# Antibody mutations against the RelE toxin

The target is RelE, the mRNA-degrading endonuclease of the RelBE toxin-antitoxin system of Stackebrandtia albiflava: MVRFAVRFTGSAARTRDDLPGPARRALDDLVERLASDPFLGGAPAEAAAEHSATFGRGGVLEYAVHTRLTTVSVIRIVYMG

The starting antibody Fv, numbered sequentially along each chain, is: VH: EVQLQESGAELMKPGASVKISCKATGYTFTLYIIEWIKQRPGHSLEWIGEIDLALNRIYYNEKVKGKVTFTADASSNTAYMQLSSLTSEDSAVYYCARFSVDDTYWGQGTTLTVSS VL: DIELTQSPATLSVTPGDSVSLSCRASQSVLDFLHWYQQKSHESPRLLIKYASERDSGIPSRFSGSGSGTDFTLSINSVETEDFGVYFCQQNLEVPVTFGGGTKLDIK

Modelled complex:
């Protein structure tokens, strides 16, 4: 319904830009899902400060949902590859 | 070409009410939040609150609760702020604004003078 | 409420000087910190969004840095058109708050 902007912080942006192709494509798919539903089918937790989701083989994305601003802030990416 | 055009200056007596308008052009009015900001002469900017037209949600700064009412008219692309029970402390310039991820726009400001 | 403390309150300089303005938040605002310039009788003008991104049309002598709670606006080689008041703003959480401002004055 409402589409969220997904923004990467400086260090998360650097990690994203350094991902291998398959991992980057998996991340891009997750980003599209977050833009459409930042709770990925779960219940909105307005009190929850941090969220995480997995992508590809061994990727974890940590993010904050700013419902008032319709924005997702990607805080950290951890990639085990 | 996004523009926020506010209504003209107002001179009011204490105890009266006033309604300031903010007409939006150049974008889809109902998809964005309209912010309202007060600035007294020589002071910083003070956020009054916002109306989220997409979610039909209003936030008021606690400091102005009971003084201010936000409304909007989607058919005319216009947001309104009503101030009630005016006092000299309400004399200020009032801005409407749109803060978004890509761009920020401000109205030209409406000067309100409340004089006894 | 998130308080923004700007320093100094006034900064007197000669054109050509380089300056730094400080904004400190009482709690983290991530990078949701924005800088505005305001001249007498004008609406605020956005200079820097998200701590470090120049708005369109803003001269490169303006730059921003910081994240979390400590932020800096830098003006390299101040020009006469730069005199005015500078405000920081956080819009991460309601109530949206502004700093008290730094007045940039001609020495």
């Amino acid at each position: 319904m409402v589409r969220f902007a997904v923004r990467f912080t400086g260090s998360a942006a650097r990690t994203r830009d350094d991902l291998p192709g398959p991992a980057r494509r998996a991340l891009d798919d997750l980003v599209e899902r977050l833009a459409s539903d930042p709770f990925l089918g779960g219940a909105p937790a307005e009190a929850a400060a941090e969220h995480s989701a997995t992508f590809g083989r061994g990727g974890v994305l940590e993010y904050a949902v700013h419902t008032r601003l319709t924005t997702v802030s990607v805080i950290r990416i951890v990639y085990m590859g | 070409e996004v523009q926020l055009q506010e209504s003209g200056a107002e001179l009011m007596k204490p105890g009266a009410s006033v309604k300031i308008s903010c007409k939006a052009t150049g974008y889809t009015f109902t998809l964005y939040i309209i912010e309202w900001i007060k600035q007294r002469p020589g002071h910083s900017l003070e956020w009054i609150g916002e109306i989220d037209l997409a979610l039909n949600r209003i936030y008021y700064n606690e400091k102005v609760k009971g003084k201010v009412t936000f409304t909007a008219d989607a058919s005319s692309n216009t947001a309104y702020m009503q101030l009630s029970s005016l006092t000299s402390e309400d004399s200020a310039v009032y801005y409407c604004a749109r803060f978004s991820v890509d761009d920020t726009y401000w109205g030209q400001g409406t000067t309100l003078t409340v004089s006894s | 409420d998130i308080e923004l403390t700007q320093s100094p309150a006034t900064l007197s300089v000669t054109p050509g000087d380089s300056v730094s303005l400080s904004c400190r938040a009482s709690q983290s605002v991530l990078d949701f910190l924005h800088w505005y310039q305001q001249k007498s009788h004008e609406s605020p003008r956005l200079l820097i969004k998200y701590a470090s991104e120049r708005d369109s049309g803003i001269p490169s002598r303006f730059s921003g840095s910081g994240s979390g709670t400590d932020f800096t606006l830098s003006i390299n080689s101040v020009e006469t058109e730069d005199f005015g008041v500078y405000f920081c703003q956080q819009n991460l959480e309601v109530p949206v708050t502004f700093g008290g401002g730094t007045k940039l004055d001609i020495k």

The site spans target strand residues, including Ala5, Arg7, His66 and Ser73, and helical residues, including Arg14, Arg68 and Leu69. All structures and outcomes are model predictions, so experiments might show different effects on binding. Each round is compared with the baseline, the best design so far.

## Round 1

Q: What does light-chain p.Phe32Tyr/p.Tyr50Arg/p.Val96Arg do? Phe32 rests against target His66, Leu69 and Thr71, Tyr50 lies against Arg7, and Val96 grazes Arg68.

A: The variant ranks far worse, with no reliable placement on the target. Adding arginines beside the target's own may cause charge repulsion.

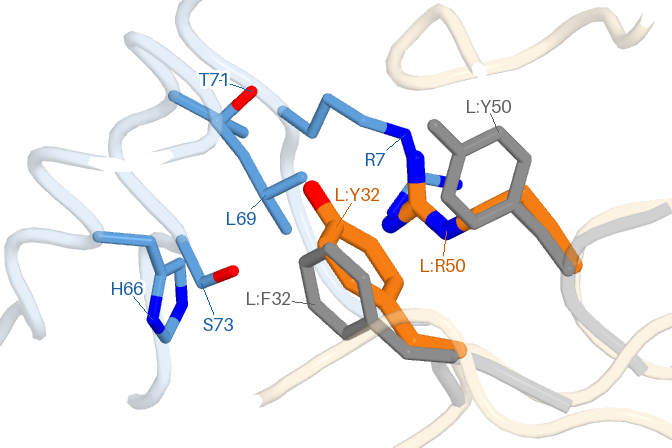
Light-chain p.Phe32Tyr/p.Tyr50Arg is overlaid on the baseline pose near Arg7 and His66, with old side chains gray, new ones orange and target residues blue. Dashes in these pictures mark polar contacts in a single prediction; the description keeps to bonds found in a majority of the models.

## Round 2

Q: How does light-chain p.Leu30Gln/p.Phe32Tyr/p.Asn91Phe fare? Leu30 brushes target His66 and Ser73, Phe32 meets His66, Leu69 and Thr71, and Asn91 makes a backbone hydrogen bond to Arg68.

A: It ranks far worse, and its pose is uncertain. Phe91 may crowd the interface, but no mutation can be singled out.

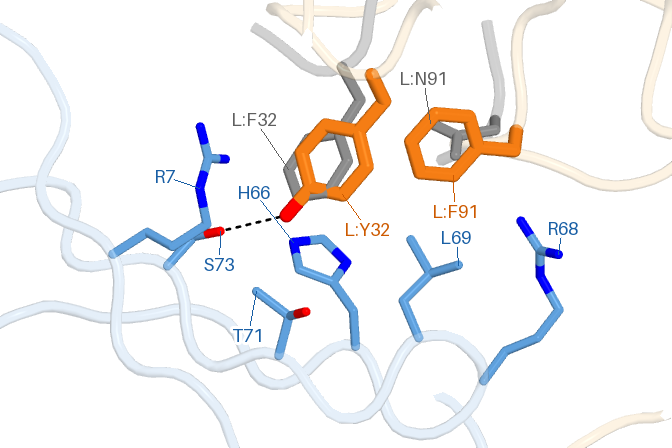
Light-chain p.Phe32Tyr/p.Asn91Phe is shown with target His66, Arg68 and Leu69.

## Round 3

Q: What about heavy-chain p.Arg57Lys with light-chain p.Val96His? Arg57 lies against target Arg68, which Val96 only skims.

A: The pair ranks far worse, yielding no dependable complex. Either change could disturb the fit around Arg68.

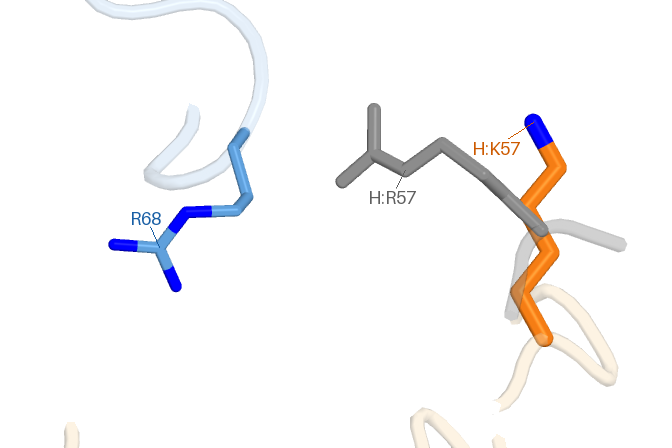
Heavy-chain p.Arg57Lys is shown beside target Arg68.

## Round 4

Q: What follows from heavy-chain p.Leu55Phe with light-chain p.Tyr50Trp/p.Val94Asp? Leu55 grazes target Val2, Tyr50 contacts Arg7, and Val94 contacts Arg68.

A: A far worse ranking follows, with no convincing pose. Aspartate could complement Arg68, but burying a charge in place of valine may be costly.

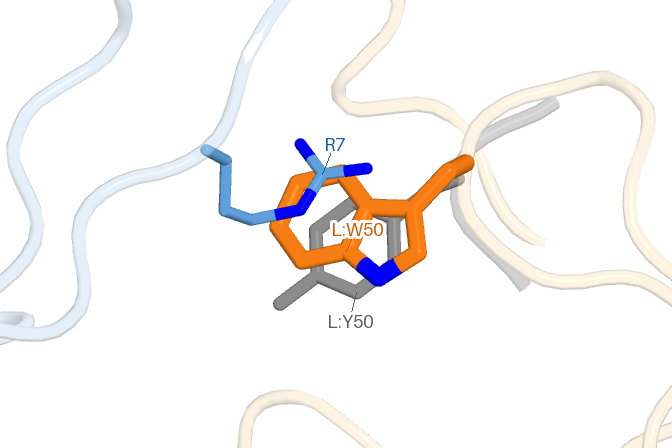
Light-chain p.Tyr50Trp is overlaid on the baseline pose beside target Arg7.

## Round 5

Q: What does light-chain p.Leu30Ile/p.Asn91His change? Leu30 lightly meets target His66 and Ser73, and Asn91 has its backbone bond to Arg68.

A: This design ranks better and becomes the baseline. His91 keeps that bond and leans on Leu69, while Ile30 skims Thr9, Ala64 and His66. Heavy-chain Arg57 gains a hydrogen bond to Arg68's backbone, and heavy-chain Val101 reaches Arg7, suggesting a snugger fit overall.

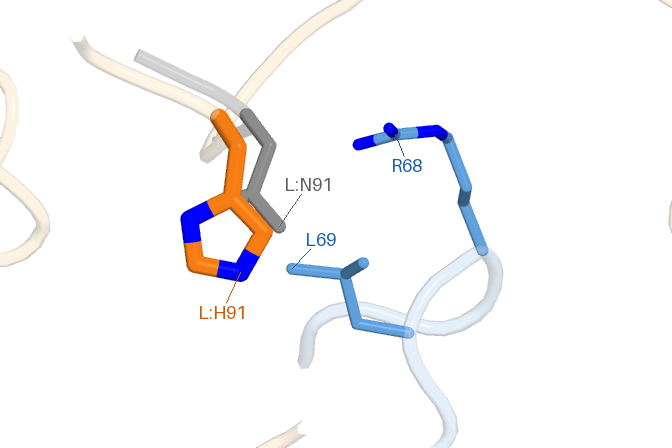
Light-chain p.Asn91His is shown with target Arg68 and Leu69.

## Round 6

Q: How does heavy-chain p.Phe99Trp/p.Val101Gln compare? Phe99 has no lasting target contact, and Val101 rests on Arg7.

A: It ranks about level, so the baseline stays. Trp99 reaches Leu69, while Gln101 meets Ala5 and hydrogen-bonds to Thr70 and the backbone of Leu69 and Thr70. Losing valine's Arg7 contact and light-chain His91's Leu69 contact may offset these gains.

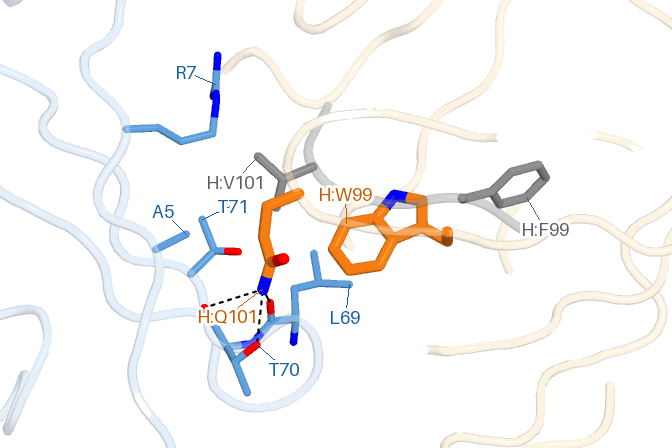
Heavy-chain p.Phe99Trp/p.Val101Gln is shown with target Ala5, Leu69 and Thr70.

## Round 7

Q: What happens with heavy-chain p.Glu50Thr and light-chain p.Tyr50Leu? Glu50 forms a salt bridge with target Arg68, and Tyr50 lies against Arg7.

A: The result ranks far worse. Thr50 touches Arg68 without balancing its charge, and Leu50 hardly reaches Arg7. The pose shifts, and heavy-chain Arg57 lets go of Arg68. Heavy-chain Glu35 takes over the salt bridge, apparently without making up for the losses.

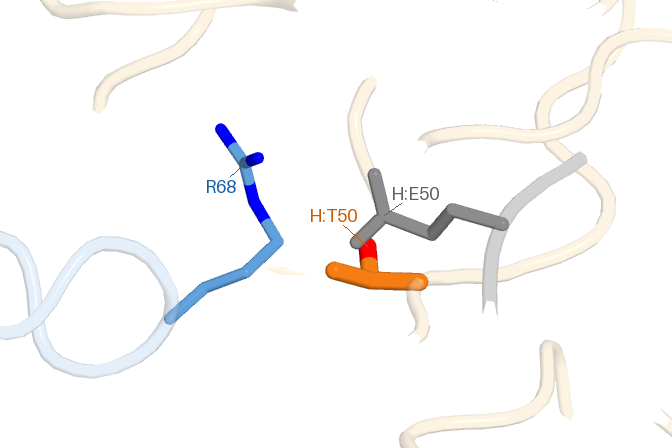
Heavy-chain p.Glu50Thr is shown beside target Arg68.

## Round 8

Q: And heavy-chain p.Glu50Tyr/p.Arg57Lys? Glu50 pairs with target Arg68, while Arg57 lies against it, despite their like charges, and bonds to its backbone.

A: This ranks far worse, and no trustworthy pose emerges. Arg68 probably misses both its acidic partner and the flat guanidinium group that lysine lacks.

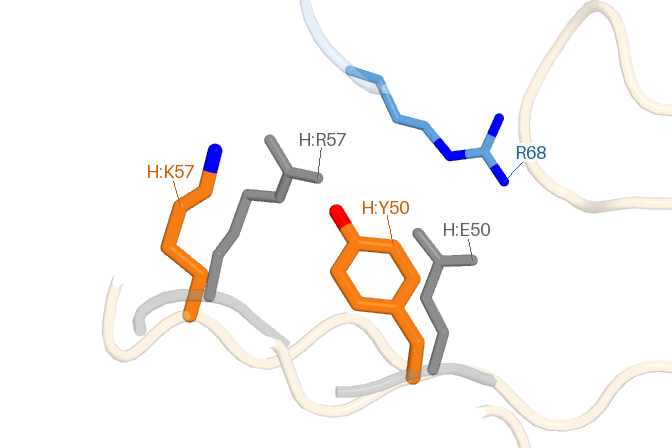
Heavy-chain p.Glu50Tyr/p.Arg57Lys is overlaid on the baseline pose beside target Arg68.

## Round 9

Q: What comes of heavy-chain p.Phe99Trp with light-chain p.Phe32Tyr? Phe99 makes no stable contact, and Phe32 rests on target His66 and Leu69.

A: The pair ranks better and is carried forward. The larger Trp99 covers hydrophobic Leu69, which light-chain His91 releases. Tyr32 keeps its ring contacts and adds a hydrogen bond to Ser73, and heavy-chain Leu55 settles against Val2. Both mutations plausibly help, so Tyr32 alone is unlikely to explain rounds 1 and 2.

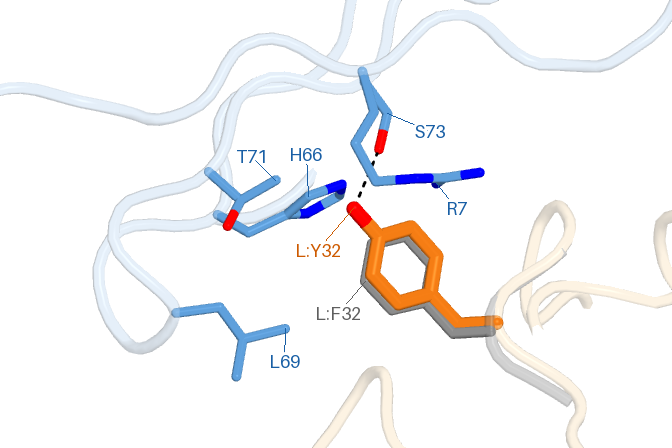
Light-chain p.Phe32Tyr is shown with target His66, Leu69 and Ser73.

## Round 10

Q: Where does light-chain p.Ser52Glu/p.His91Asn/p.Leu92Ile land? Ser52 has no persistent contact, His91 and Leu92 make backbone bonds to target Arg68, and Leu92 also meets His66.

A: It ranks better, giving a new baseline. Glu52 forms a salt bridge with Arg14, a plausible source of the gain. The restored Asn91 keeps its backbone bond, while Ile92 retains only the His66 contact. Light-chain Tyr32 adds a hydrogen bond to His66.

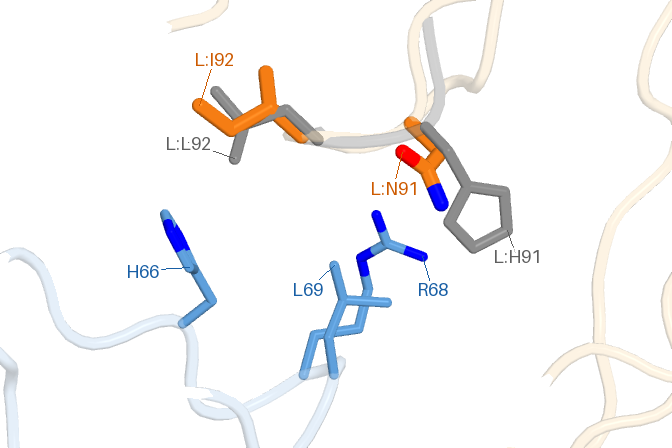
Light-chain p.His91Asn/p.Leu92Ile is shown with target His66, Arg68 and Leu69.

## Round 11

Q: What is the effect of heavy-chain p.Asp52Asn/p.Trp99Tyr/p.Val101Pro? Asp52 brushes target Arg68, Trp99 covers Leu69, and Val101 meets Ala5 and Arg7.

A: The variant ranks worse. Asn52 bonds to Arg68's backbone, but heavy-chain Arg57 loses its hold there. Tyr99 still meets Leu69, and Pro101 keeps Ala5 while trading Arg7 for Thr71. The lost arginine contacts may outweigh the new ones.

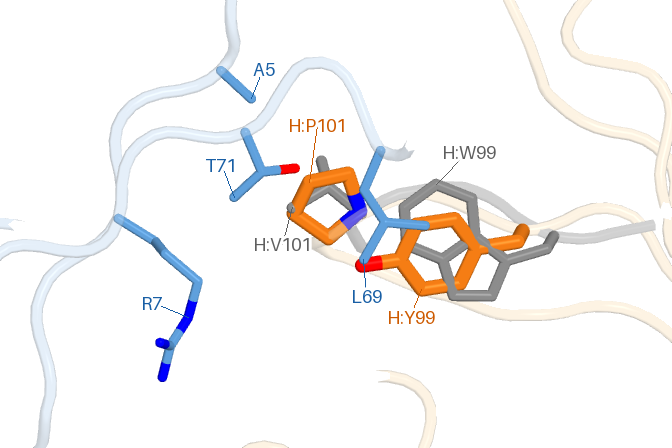
Heavy-chain p.Trp99Tyr/p.Val101Pro is shown with target Ala5, Arg7, Leu69 and Thr71.

## Round 12

Q: How does heavy-chain p.Arg57His do with light-chain p.Ile30Leu/p.Asn91Phe? Arg57 and Asn91 both hydrogen-bond with target Arg68, and Ile30 now sits against Ile75.

A: Together they rank far worse, and the pose moves. Phe91 keeps the backbone bond, but His57 loses steady contact and Leu30 only grazes His66, Ser73 and Ile75. Contacts with Arg7, Thr9 and His66 disappear elsewhere, suggesting a general loosening.

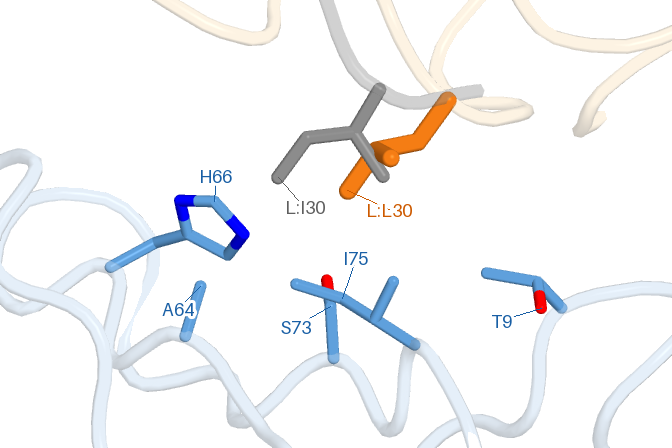
Light-chain p.Ile30Leu is shown with target His66, Ser73 and Ile75.

## Round 13

Q: What does heavy-chain p.Val101Gln with light-chain p.Tyr50Trp bring? Both original residues contact target Arg7, and Val101 also meets Ala5.

A: The ranking is essentially unchanged, and the baseline stands. Trp50 still lies against Arg7, so another aromatic seems acceptable. Gln101 keeps Ala5 and bonds to Thr71 and the backbone of Leu69 and Thr70, but gives up Arg7. Its new bonds may merely replace those it would make with water.

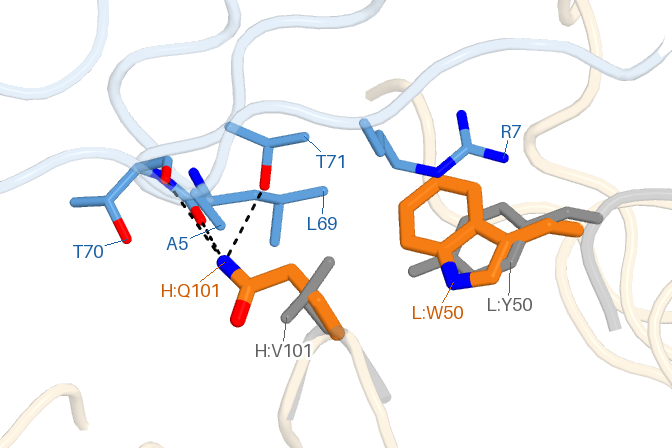
Heavy-chain p.Val101Gln and light-chain p.Tyr50Trp are shown with target Ala5, Arg7, Thr70 and Thr71.

## Round 14

Q: What about heavy-chain p.Glu50Asp with light-chain p.Tyr50Ile/p.Val96Met? Glu50 pairs with target Arg68, Tyr50 contacts Arg7, and Val96 skims Arg68.

A: This combination ranks far worse, with no credible pose. Aspartate may be too short for the salt bridge, isoleucine offers Arg7 no ring, and methionine may crowd Arg68.

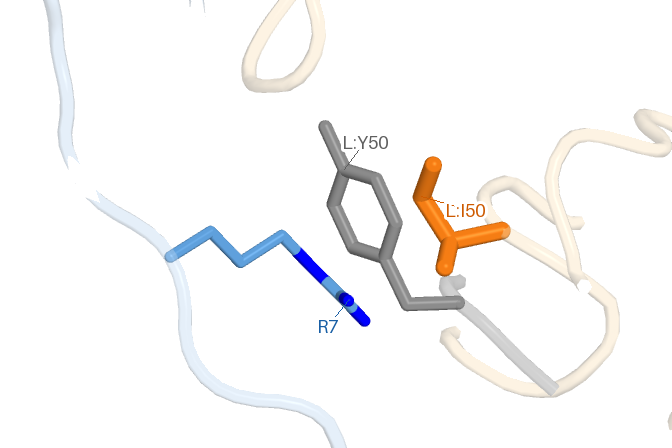
Light-chain p.Tyr50Ile is shown beside target Arg7.

## Round 15

Q: How does heavy-chain p.Trp99Leu with light-chain p.Asp31Ala turn out? Trp99 covers target Leu69, while Asp31 forms a salt bridge with Arg7 and touches Thr9.

A: It ranks far worse. Leu99 no longer holds Leu69, and Ala31 merely brushes Thr9. Heavy-chain Asp102 pairs with Arg7 instead, but heavy-chain Val101 loses Ala5 and Arg7. Both smaller side chains probably leave gaps.

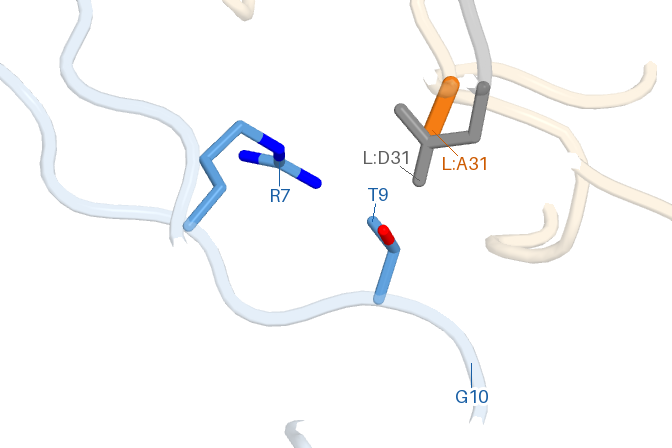
Light-chain p.Asp31Ala is shown with target Arg7, Thr9 and Gly10.

## What does this target want?

The best design comes from round 10. It carries heavy-chain p.Phe99Trp and light-chain p.Leu30Ile/p.Phe32Tyr/p.Ser52Glu/p.Leu92Ile, ranks far better than the start and has a confidently predicted interface: VH: EVQLQESGAELMKPGASVKISCKATGYTFTLYIIEWIKQRPGHSLEWIGEIDLALNRIYYNEKVKGKVTFTADASSNTAYMQLSSLTSEDSAVYYCARWSVDDTYWGQGTTLTVSS VL: DIELTQSPATLSVTPGDSVSLSCRASQSVIDYLHWYQQKSHESPRLLIKYAEERDSGIPSRFSGSGSGTDFTLSINSVETEDFGVYFCQQNIEVPVTFGGGTKLDIK

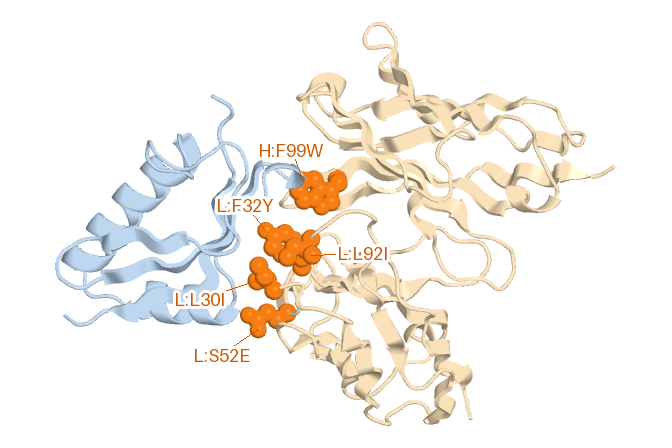
The final complex shows the target in pale blue, the binder in pale orange and side chains that differ from the start as orange spheres.

The predictions favor giving the target's arginines acidic partners and close packing. Arg68 pairs with heavy-chain Glu50, is enclosed by heavy-chain Arg57 and Tyr59 and light-chain Val94, and makes a backbone bond with light-chain Asn91. Arg7 takes light-chain Asp31 and Glu53, an aromatic at light-chain 50, and heavy-chain Val101. Arg14 takes light-chain Glu52.

Elsewhere they favor a large aromatic at heavy-chain 99 over Leu69, light-chain Tyr32 bonding to His66 and Ser73, and isoleucines at light-chain 30 and 92 against Ile75 and His66.

They disfavor replacing heavy-chain Glu50 or Arg57, removing light-chain Asp31 or the ring at light-chain 50, enlarging light-chain Val96, and placing phenylalanine at light-chain 91. Because mutations always come in groups here, each preference remains an inference.